# Substitutions in a nanobody against a Listeria booriae protein

The surface covered by this nanobody consisted of an exposed strand, the loop following it and part of a neighbouring helix. It belonged to the PEP-utilising enzyme C-terminal domain-containing protein of Listeria booriae. All structures and effects on binding described here came from computational prediction, and none was measured in a laboratory.

Target sequence: MRSFEGLLDVAQNLTAAYKLNKEREDLVSKVGSKIKEAAACGKDRIHLCGDLQTRVIDMNLTPELANEGFKMMAFVDSIEISWAKK

Starting nanobody: QVQLQESGGGLVQAGGSLTLSCAVSGLTFSRYHMGWFRQAPGKEREFVAAIYALDDDTYYTDSVKGRFTISRDNAKNTVFLQMNSLKPEDTAVYYCAAVYRLGILSTTGKGGYYYWGQGTQVTVSS

Structure prediction before any mutation:
């Protein structure tokens, strides 16, 4: 049927895009919560390790954090994110 | 075309001082984080120091803290590494590197840095 031609690929792509966007939003919220929690305890930086470090890199969050003014340093096993004033 | 050119290396006795320079062309220098790495014979390249774009904040590897100072002059498109109290363990080829301000500084020498210089030899004799 020509009215449904290509629709399977479109539907599958839209669902995949929705899932990736939700995963990204959840990651942003989780990193944001970690920053807020650390700041509320008087800290001026955090370290993200393991899965969280990997997801932050894979989901390309580092340019957005840098654009907001966070300073970051990538170590072997972690990413340091700092909001310390100079 | 982007070029990073190190200079100022040489032979110096232990306890001596050297200043390395890295002249940068082909990019908007003030928008780049700058770093220095070094590689000794038979060892992997290791992080030495970095200076952030915009506010010039600095970071040093532990073995050079208090002895080395990184600085930059945006008018001259140049980053510097002042090395004091040099030790034989500081003997290496020193490289400057650059990453755009929205990129991430890295202590591993893998990823993060887009541009590298050719290196300058520093030799510290006992």
């Amino acid at each position: 049927m020509r009215s449904f031609e290509g629709l399977l690929d479109v539907a599958q792509n839209l669902t995949a895009a929705y899932k990736l966007n939700k995963e990204r939003e959840d990651l942003v919220s989780k990193v944001g919560s970690k920053i807020k929690e650390a700041a509320a305890c008087g800290k001026d930086r955090i370290h993200l390790c393991g899965d969280l470090q990997t997801r932050v890199i894979d989901m390309n969050l580092t340019p957005e954090l840098a654009n907001e003014g966070f300073k970051m340093m990538a170590f072997v096993d972690s990413i340091e994110i700092s909001w310390a004033k100079k | 075309q982007v070029q990073l050119q190190e200079s100022g290396g040489g032979l110096v006795q232990a306890g001596g001082s050297l200043t390395l320079s890295c002249a940068v062309s082909g990019l908007t220098f003030s928008r780049y984080h700058m770093g220095w790495f070094r590689q000794a014979p038979g060892k992997e390249r290791e992080f030495v120091a970095a200076i952030y774009a915009l506010d010039d904040d600095t970071y040093y590897t532990d073995s050079v803290k208090g002895r080395f100072t990184i600085s930059r002059d945006n008018a001259k498109n140049t980053v510097f590494l002042q090395m004091n109290s040099l030790k034989p363990e500081d003997t290496a080829v020193y490289y400057c590197a650059a990453v755009y301000r929205l990129g991430i500084l890295s202590t591993t020498g893998k990823g993060g840095y887009y541009y590298w210089g050719q290196g300058t030899q520093v030799t510290v004799s006992s």

Numbering runs sequentially along each chain, without an antibody scheme. Initially, the binder's CDR3 loop lay along target Met72 to Val76, with binder Leu105 and Thr107 hydrogen bonding to the backbone of target Ala74. In CDR2, binder Asp55 and Asp57 formed salt bridges with target Lys71. Each mutant was made from, and compared with, the parent sequence, meaning the best design up to that point.

## Arginine 101 to methionine

Modelled with the target, the arginine 101 to methionine mutant seemed no different as a binder. This CDR3 arginine had only grazed target Ala66 and Asn67, and methionine grazed Ala66 alone, so the charge probably contributed little. The parent sequence was kept.

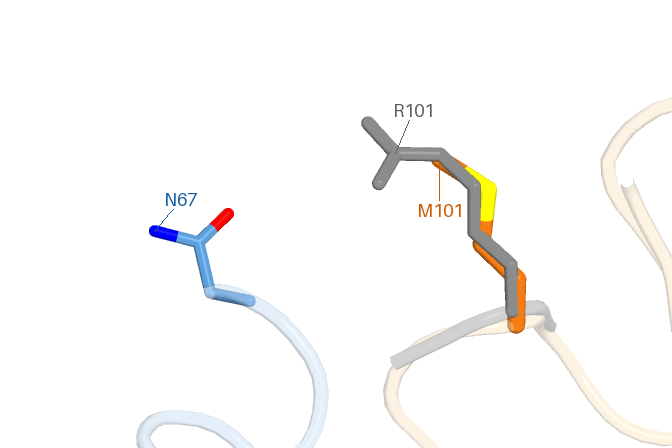
Arginine 101 to methionine near target Asn67, with the old side chain gray, the new one orange and the target blue. These views use one predicted model apiece and draw its polar contacts as dashes; the description keeps to bonds found in a majority of the models.

## Arginine 101 to tryptophan and threonine 107 to lysine

Changing arginine 101 to tryptophan and threonine 107 to lysine made the binder less sticky in the prediction, and both were dropped. The mutant could not be placed reliably. Thr107 had lain against target Met73 and Phe75 while hydrogen bonding to Ala74, a role that a long, charged lysine might fill poorly, although the bulky tryptophan could also have been responsible.

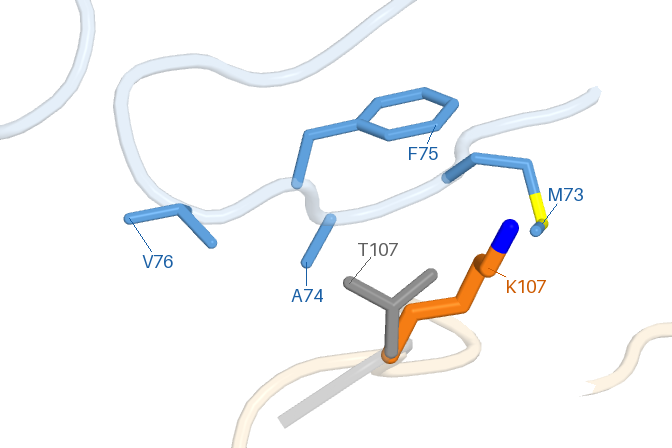
Threonine 107 to lysine, with target Met73, Ala74, Phe75 and Val76.

## Leucine 105 to serine

With leucine 105 changed to serine, the predicted advantage lay heavily with the parent sequence, which stayed. Leucine had rested on target Met73 and shared a backbone hydrogen bond with Ala74. The mutant had no dependable binding position. Serine retains the same backbone groups, so the likely loss was hydrophobic cover for the strand.

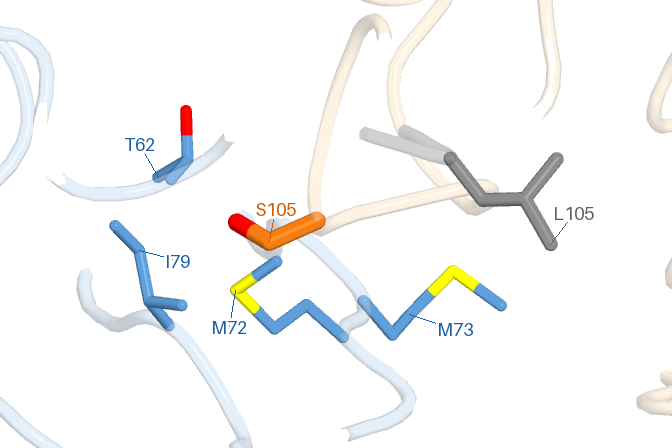
Leucine 105 to serine, laid onto the earlier design's pose, with target Thr62, Met72, Met73 and Ile79.

## Tyrosine 59 to arginine

Tyrosine 59 to arginine improved predicted affinity and was carried forward. The CDR2 tyrosine had leaned on target Met73 and Phe75. Arginine gave up Phe75, kept Met73 and formed a salt bridge with target Glu80. That pairing apparently outweighed the cost of approaching the like-charged target Arg45.

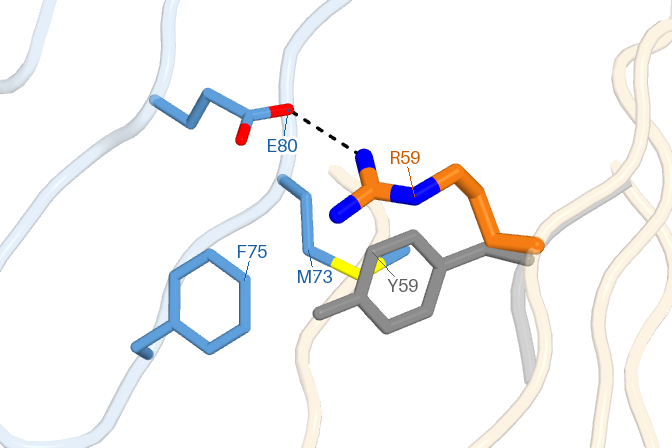
Tyrosine 59 to arginine, with target Met73, Phe75 and Glu80.

## Arginine 59 to histidine

The arginine 59 to histidine mutant appeared to be a weaker binder in the model, so arginine remained. Histidine regained target Phe75 and kept Met73 but lost the Glu80 salt bridge, while the binder's framework Phe47 lost contact with Met73. A shorter, mostly neutral ring seemed a poor exchange for a long, positive side chain.

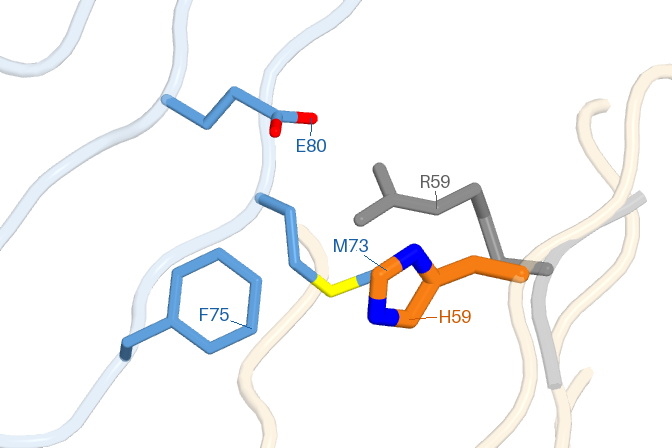
Arginine 59 to histidine, with target Met73, Phe75 and Glu80.

## Isoleucine 104 to proline and leucine 105 to valine

Together, isoleucine 104 to proline and leucine 105 to valine made the binder stickier in the prediction, and both joined the parent sequence. Isoleucine had touched target Met72, Met73, Ala74 and Ile79, whereas proline kept only Met72 and Ala74. Valine preserved leucine's Met73 contact and Ala74 backbone bond, and added a backbone bond to Met72. Binder Leu102 shifted from target Ala66 and Asn67 to Pro63.

Proline restricts the backbone and valine favors an extended chain, so the pair may have aligned CDR3 better with the strand. Their separate contributions were unknown.

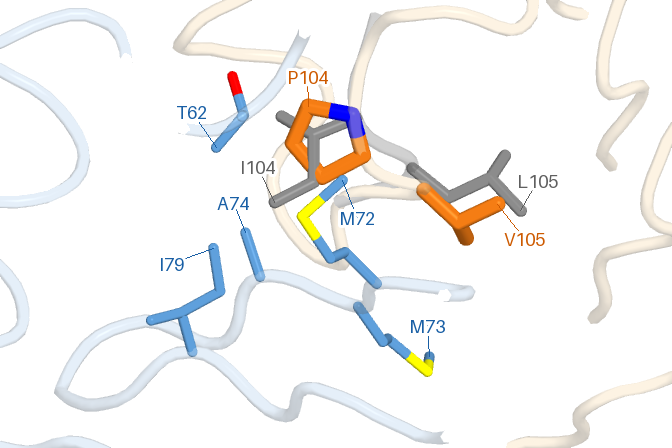
Isoleucine 104 to proline and leucine 105 to valine, with target Thr62, Met72, Met73, Ala74 and Ile79.

## Arginine 59 to glutamate and leucine 102 to glycine

Against arginine 59 to glutamate with leucine 102 to glycine, the parent sequence held a large computed advantage and was retained. No trustworthy complex emerged. Glutamate could have turned attraction to target Glu80 into repulsion, while glycine removed the side chain touching target Pro63 and may have loosened CDR3. Either could have caused the decline.

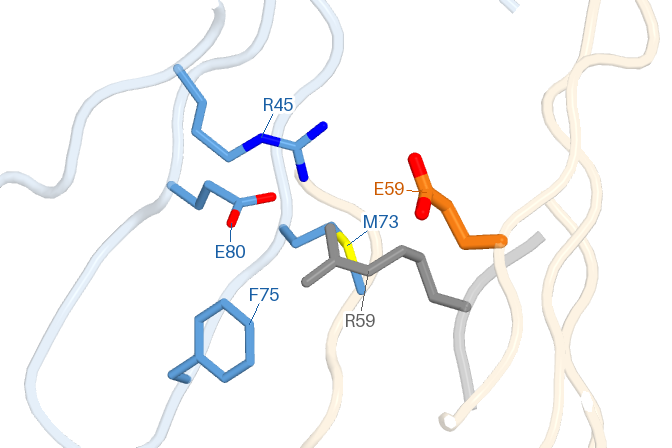
Arginine 59 to glutamate, with target Arg45, Met73, Phe75 and Glu80.

## Tyrosine 52 to phenylalanine

Tyrosine 52 to phenylalanine left predicted affinity about level and was not adopted. The CDR2 tyrosine had rested against target Lys71 and hydrogen bonded to the Met72 backbone. Phenylalanine lost that bond but touched Lys71, Met72 and Met73. Binder Leu102 regained target Ala66 and Asn67, while binder Arg59 drew near the positive Lys71. The hydroxyl appeared dispensable.

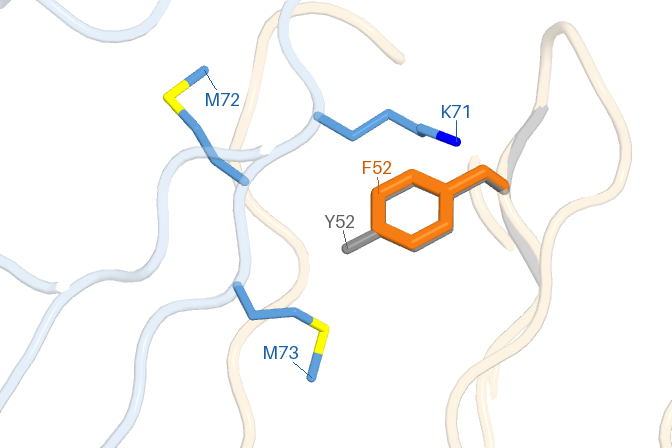
Tyrosine 52 to phenylalanine, with target Lys71, Met72 and Met73.

## Aspartate 56 to glutamate and leucine 102 to phenylalanine

The mutant combining aspartate 56 to glutamate with leucine 102 to phenylalanine was modelled as binding much like the parent sequence, which stood. Either acid at CDR2 position 56 merely brushed target Lys86. Phenylalanine extended leucine's Pro63 contact to target Ala66 and Asn67, and binder Pro104 gained target Met73, yet the wider contact brought no evident benefit.

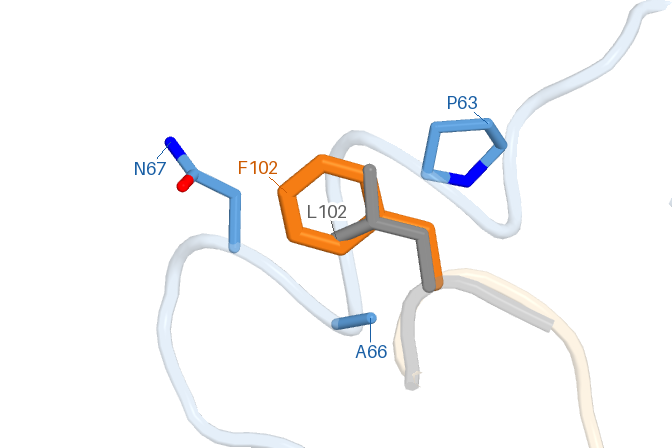
Leucine 102 to phenylalanine, with target Pro63, Ala66 and Asn67.

## Aspartate 56 to tryptophan and serine 106 to methionine

Aspartate 56 to tryptophan with serine 106 to methionine gave a binder predicted to be far less sticky, and both were discarded. The original residues had only skimmed target Lys86 and Ala74, respectively, so lost contacts explained little. The mutant's placement was uncertain, and either larger side chain might have disturbed its loop.

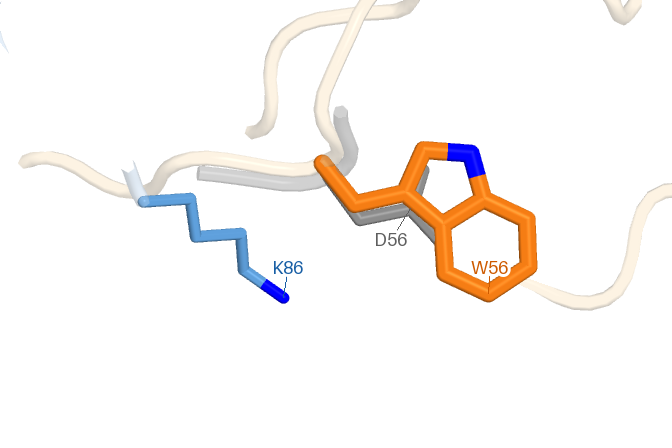
Aspartate 56 to tryptophan, laid onto the earlier design's pose, with target Lys86.

## Leucine 102 to phenylalanine and valine 105 to glutamine

For leucine 102 to phenylalanine with valine 105 to glutamine, the computed comparison strongly favored keeping the parent sequence. The mutant found no reliable fit. Phe102 had been tolerated in another pairing, which cast suspicion on glutamine. Like serine earlier, it put a polar group where a hydrophobic one had covered target Met73.

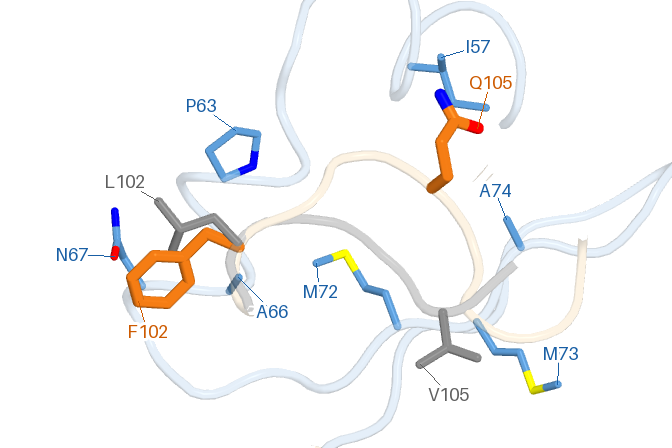
Leucine 102 to phenylalanine and valine 105 to glutamine, laid onto the earlier design's pose, with target Ile57, Pro63, Ala66, Asn67, Met72, Met73 and Ala74.

## Tyrosine 52 to arginine and arginine 59 to tyrosine

Tyrosine 52 to arginine with arginine 59 to tyrosine caused a steep decline in predicted affinity and was rejected. The binding arrangement was unresolved. The swap removed the partner of target Glu80 and put a positive charge where a ring had met target Lys71, and both effects plausibly counted against it.

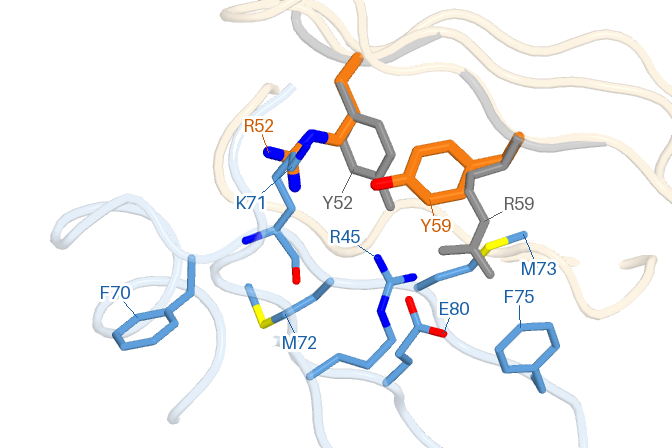
Tyrosine 52 to arginine and arginine 59 to tyrosine, laid onto the earlier design's pose, with target Arg45, Phe70, Lys71, Met72, Met73, Phe75 and Glu80.

## Arginine 101 to histidine

In the modelled complex, arginine 101 to histidine seemed neither stronger nor weaker, and arginine stayed. Both side chains made only glancing contact with target Ala66, as befitted a peripheral position.

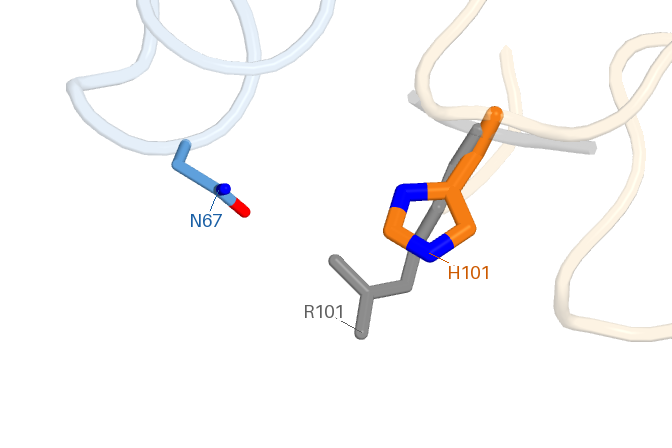
Arginine 101 to histidine, with target Asn67.

## Tyrosine 113 to aspartate

Tyrosine 113 to aspartate rendered the binder stickier in the prediction and entered the parent sequence. Neither residue at this CDR3 position touched the target consistently, so contacts did not explain the gain. An indirect effect on loop shape or overall charge was possible.

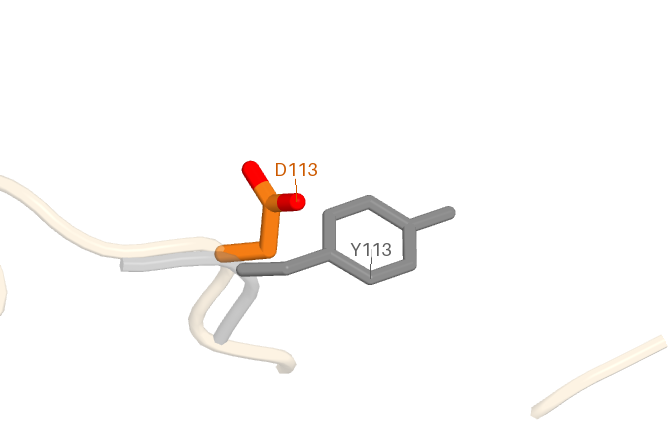
Tyrosine 113 to aspartate, with no target residue close enough to draw.

## Tyrosine 52 to phenylalanine and glycine 112 to alanine

Tyrosine 52 to phenylalanine with glycine 112 to alanine roughly tied with the parent sequence in predicted binding, and neither was kept. Phenylalanine held target Lys71 without the Met72 hydrogen bond, and binder Arg59 again approached Lys71. CDR3 position 112 had no lasting target contact in either form.

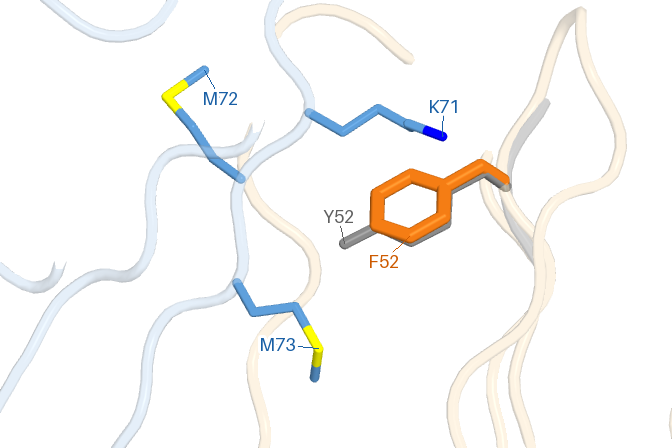
Tyrosine 52 to phenylalanine, with target Lys71, Met72 and Met73.

## Arginine 101 to histidine, with Asp113 present

Arginine 101 to histidine brought no real departure from the computed affinity of the Asp113 parent sequence and was set aside. Histidine, like arginine, just brushed target Ala66.

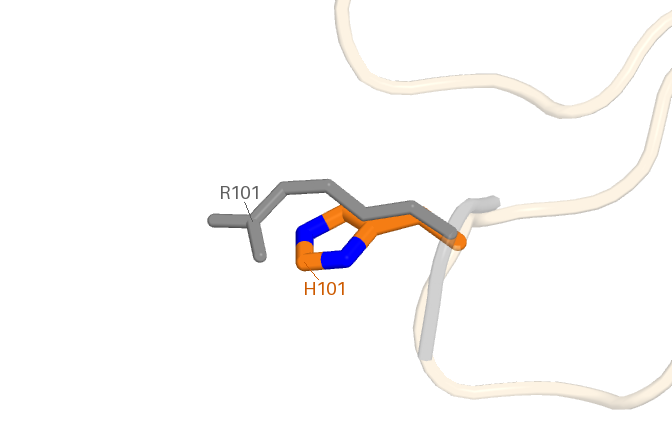
Arginine 101 to histidine, with no target residue close enough to draw.

## Tyrosine 52 to phenylalanine, with Asp113 present

Modelled on its own, tyrosine 52 to phenylalanine again seemed to bind about equally well, so tyrosine remained. The ring kept target Lys71, added Met73 and lost the Met72 hydrogen bond, while binder Arg59 neared Lys71. These small changes may have offset one another.

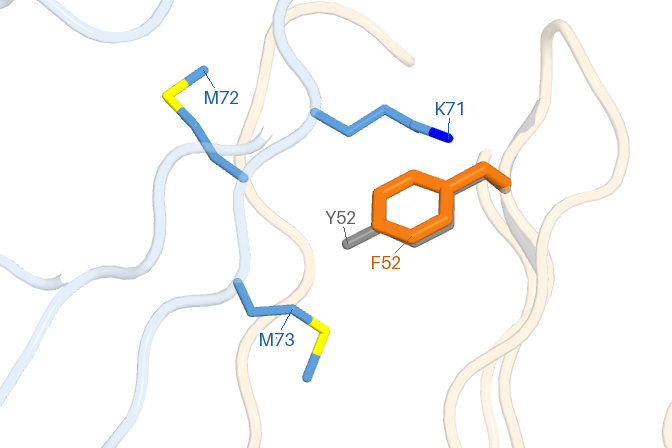
Tyrosine 52 to phenylalanine, with target Lys71, Met72 and Met73.

## The final design and what the target favored

The best design carried tyrosine 59 to arginine, isoleucine 104 to proline, leucine 105 to valine and tyrosine 113 to aspartate. It was predicted to bind far better than the starting nanobody, with moderate confidence in its interface.

Final nanobody: QVQLQESGGGLVQAGGSLTLSCAVSGLTFSRYHMGWFRQAPGKEREFVAAIYALDDDTRYTDSVKGRFTISRDNAKNTVFLQMNSLKPEDTAVYYCAAVYRLGPVSTTGKGGDYYWGQGTQVTVSS

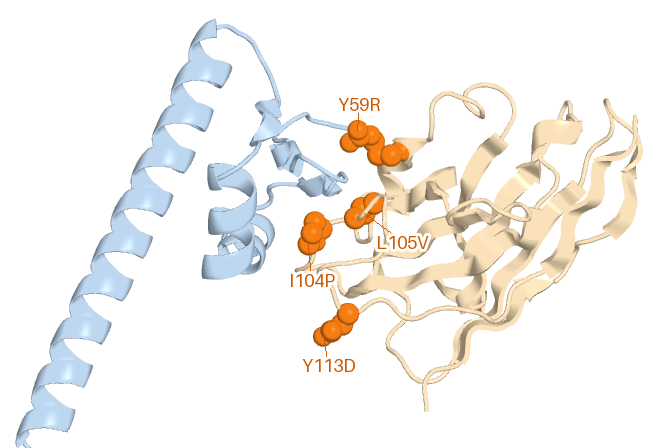
The whole final complex, with the target pale blue, the binder pale orange and side chains differing from the start as orange spheres.

The predictions favored a CDR3 paired with the target strand at Met72 and Ala74, using binder Pro104 and Val105 together, with Thr107 also bonding to Ala74. Target Met73 was covered by binder Val105, Phe47 and Arg59. In CDR2, they favored arginine at 59 to reach target Glu80 and either tyrosine or phenylalanine at 52 against target Lys71. Binder Asp55 and Asp57 also paired with Lys71, though neither was varied. Asp113 was favored for unclear reasons, while binder position 101 accepted methionine or histidine without benefit.

The predictions argued most directly against a polar residue at binder position 105 and against giving up Arg59. Lysine at 107, arginine at 52, glycine at 102, methionine at 106 and tryptophan at 56 or 101 also warranted caution, although each appeared only alongside another substitution.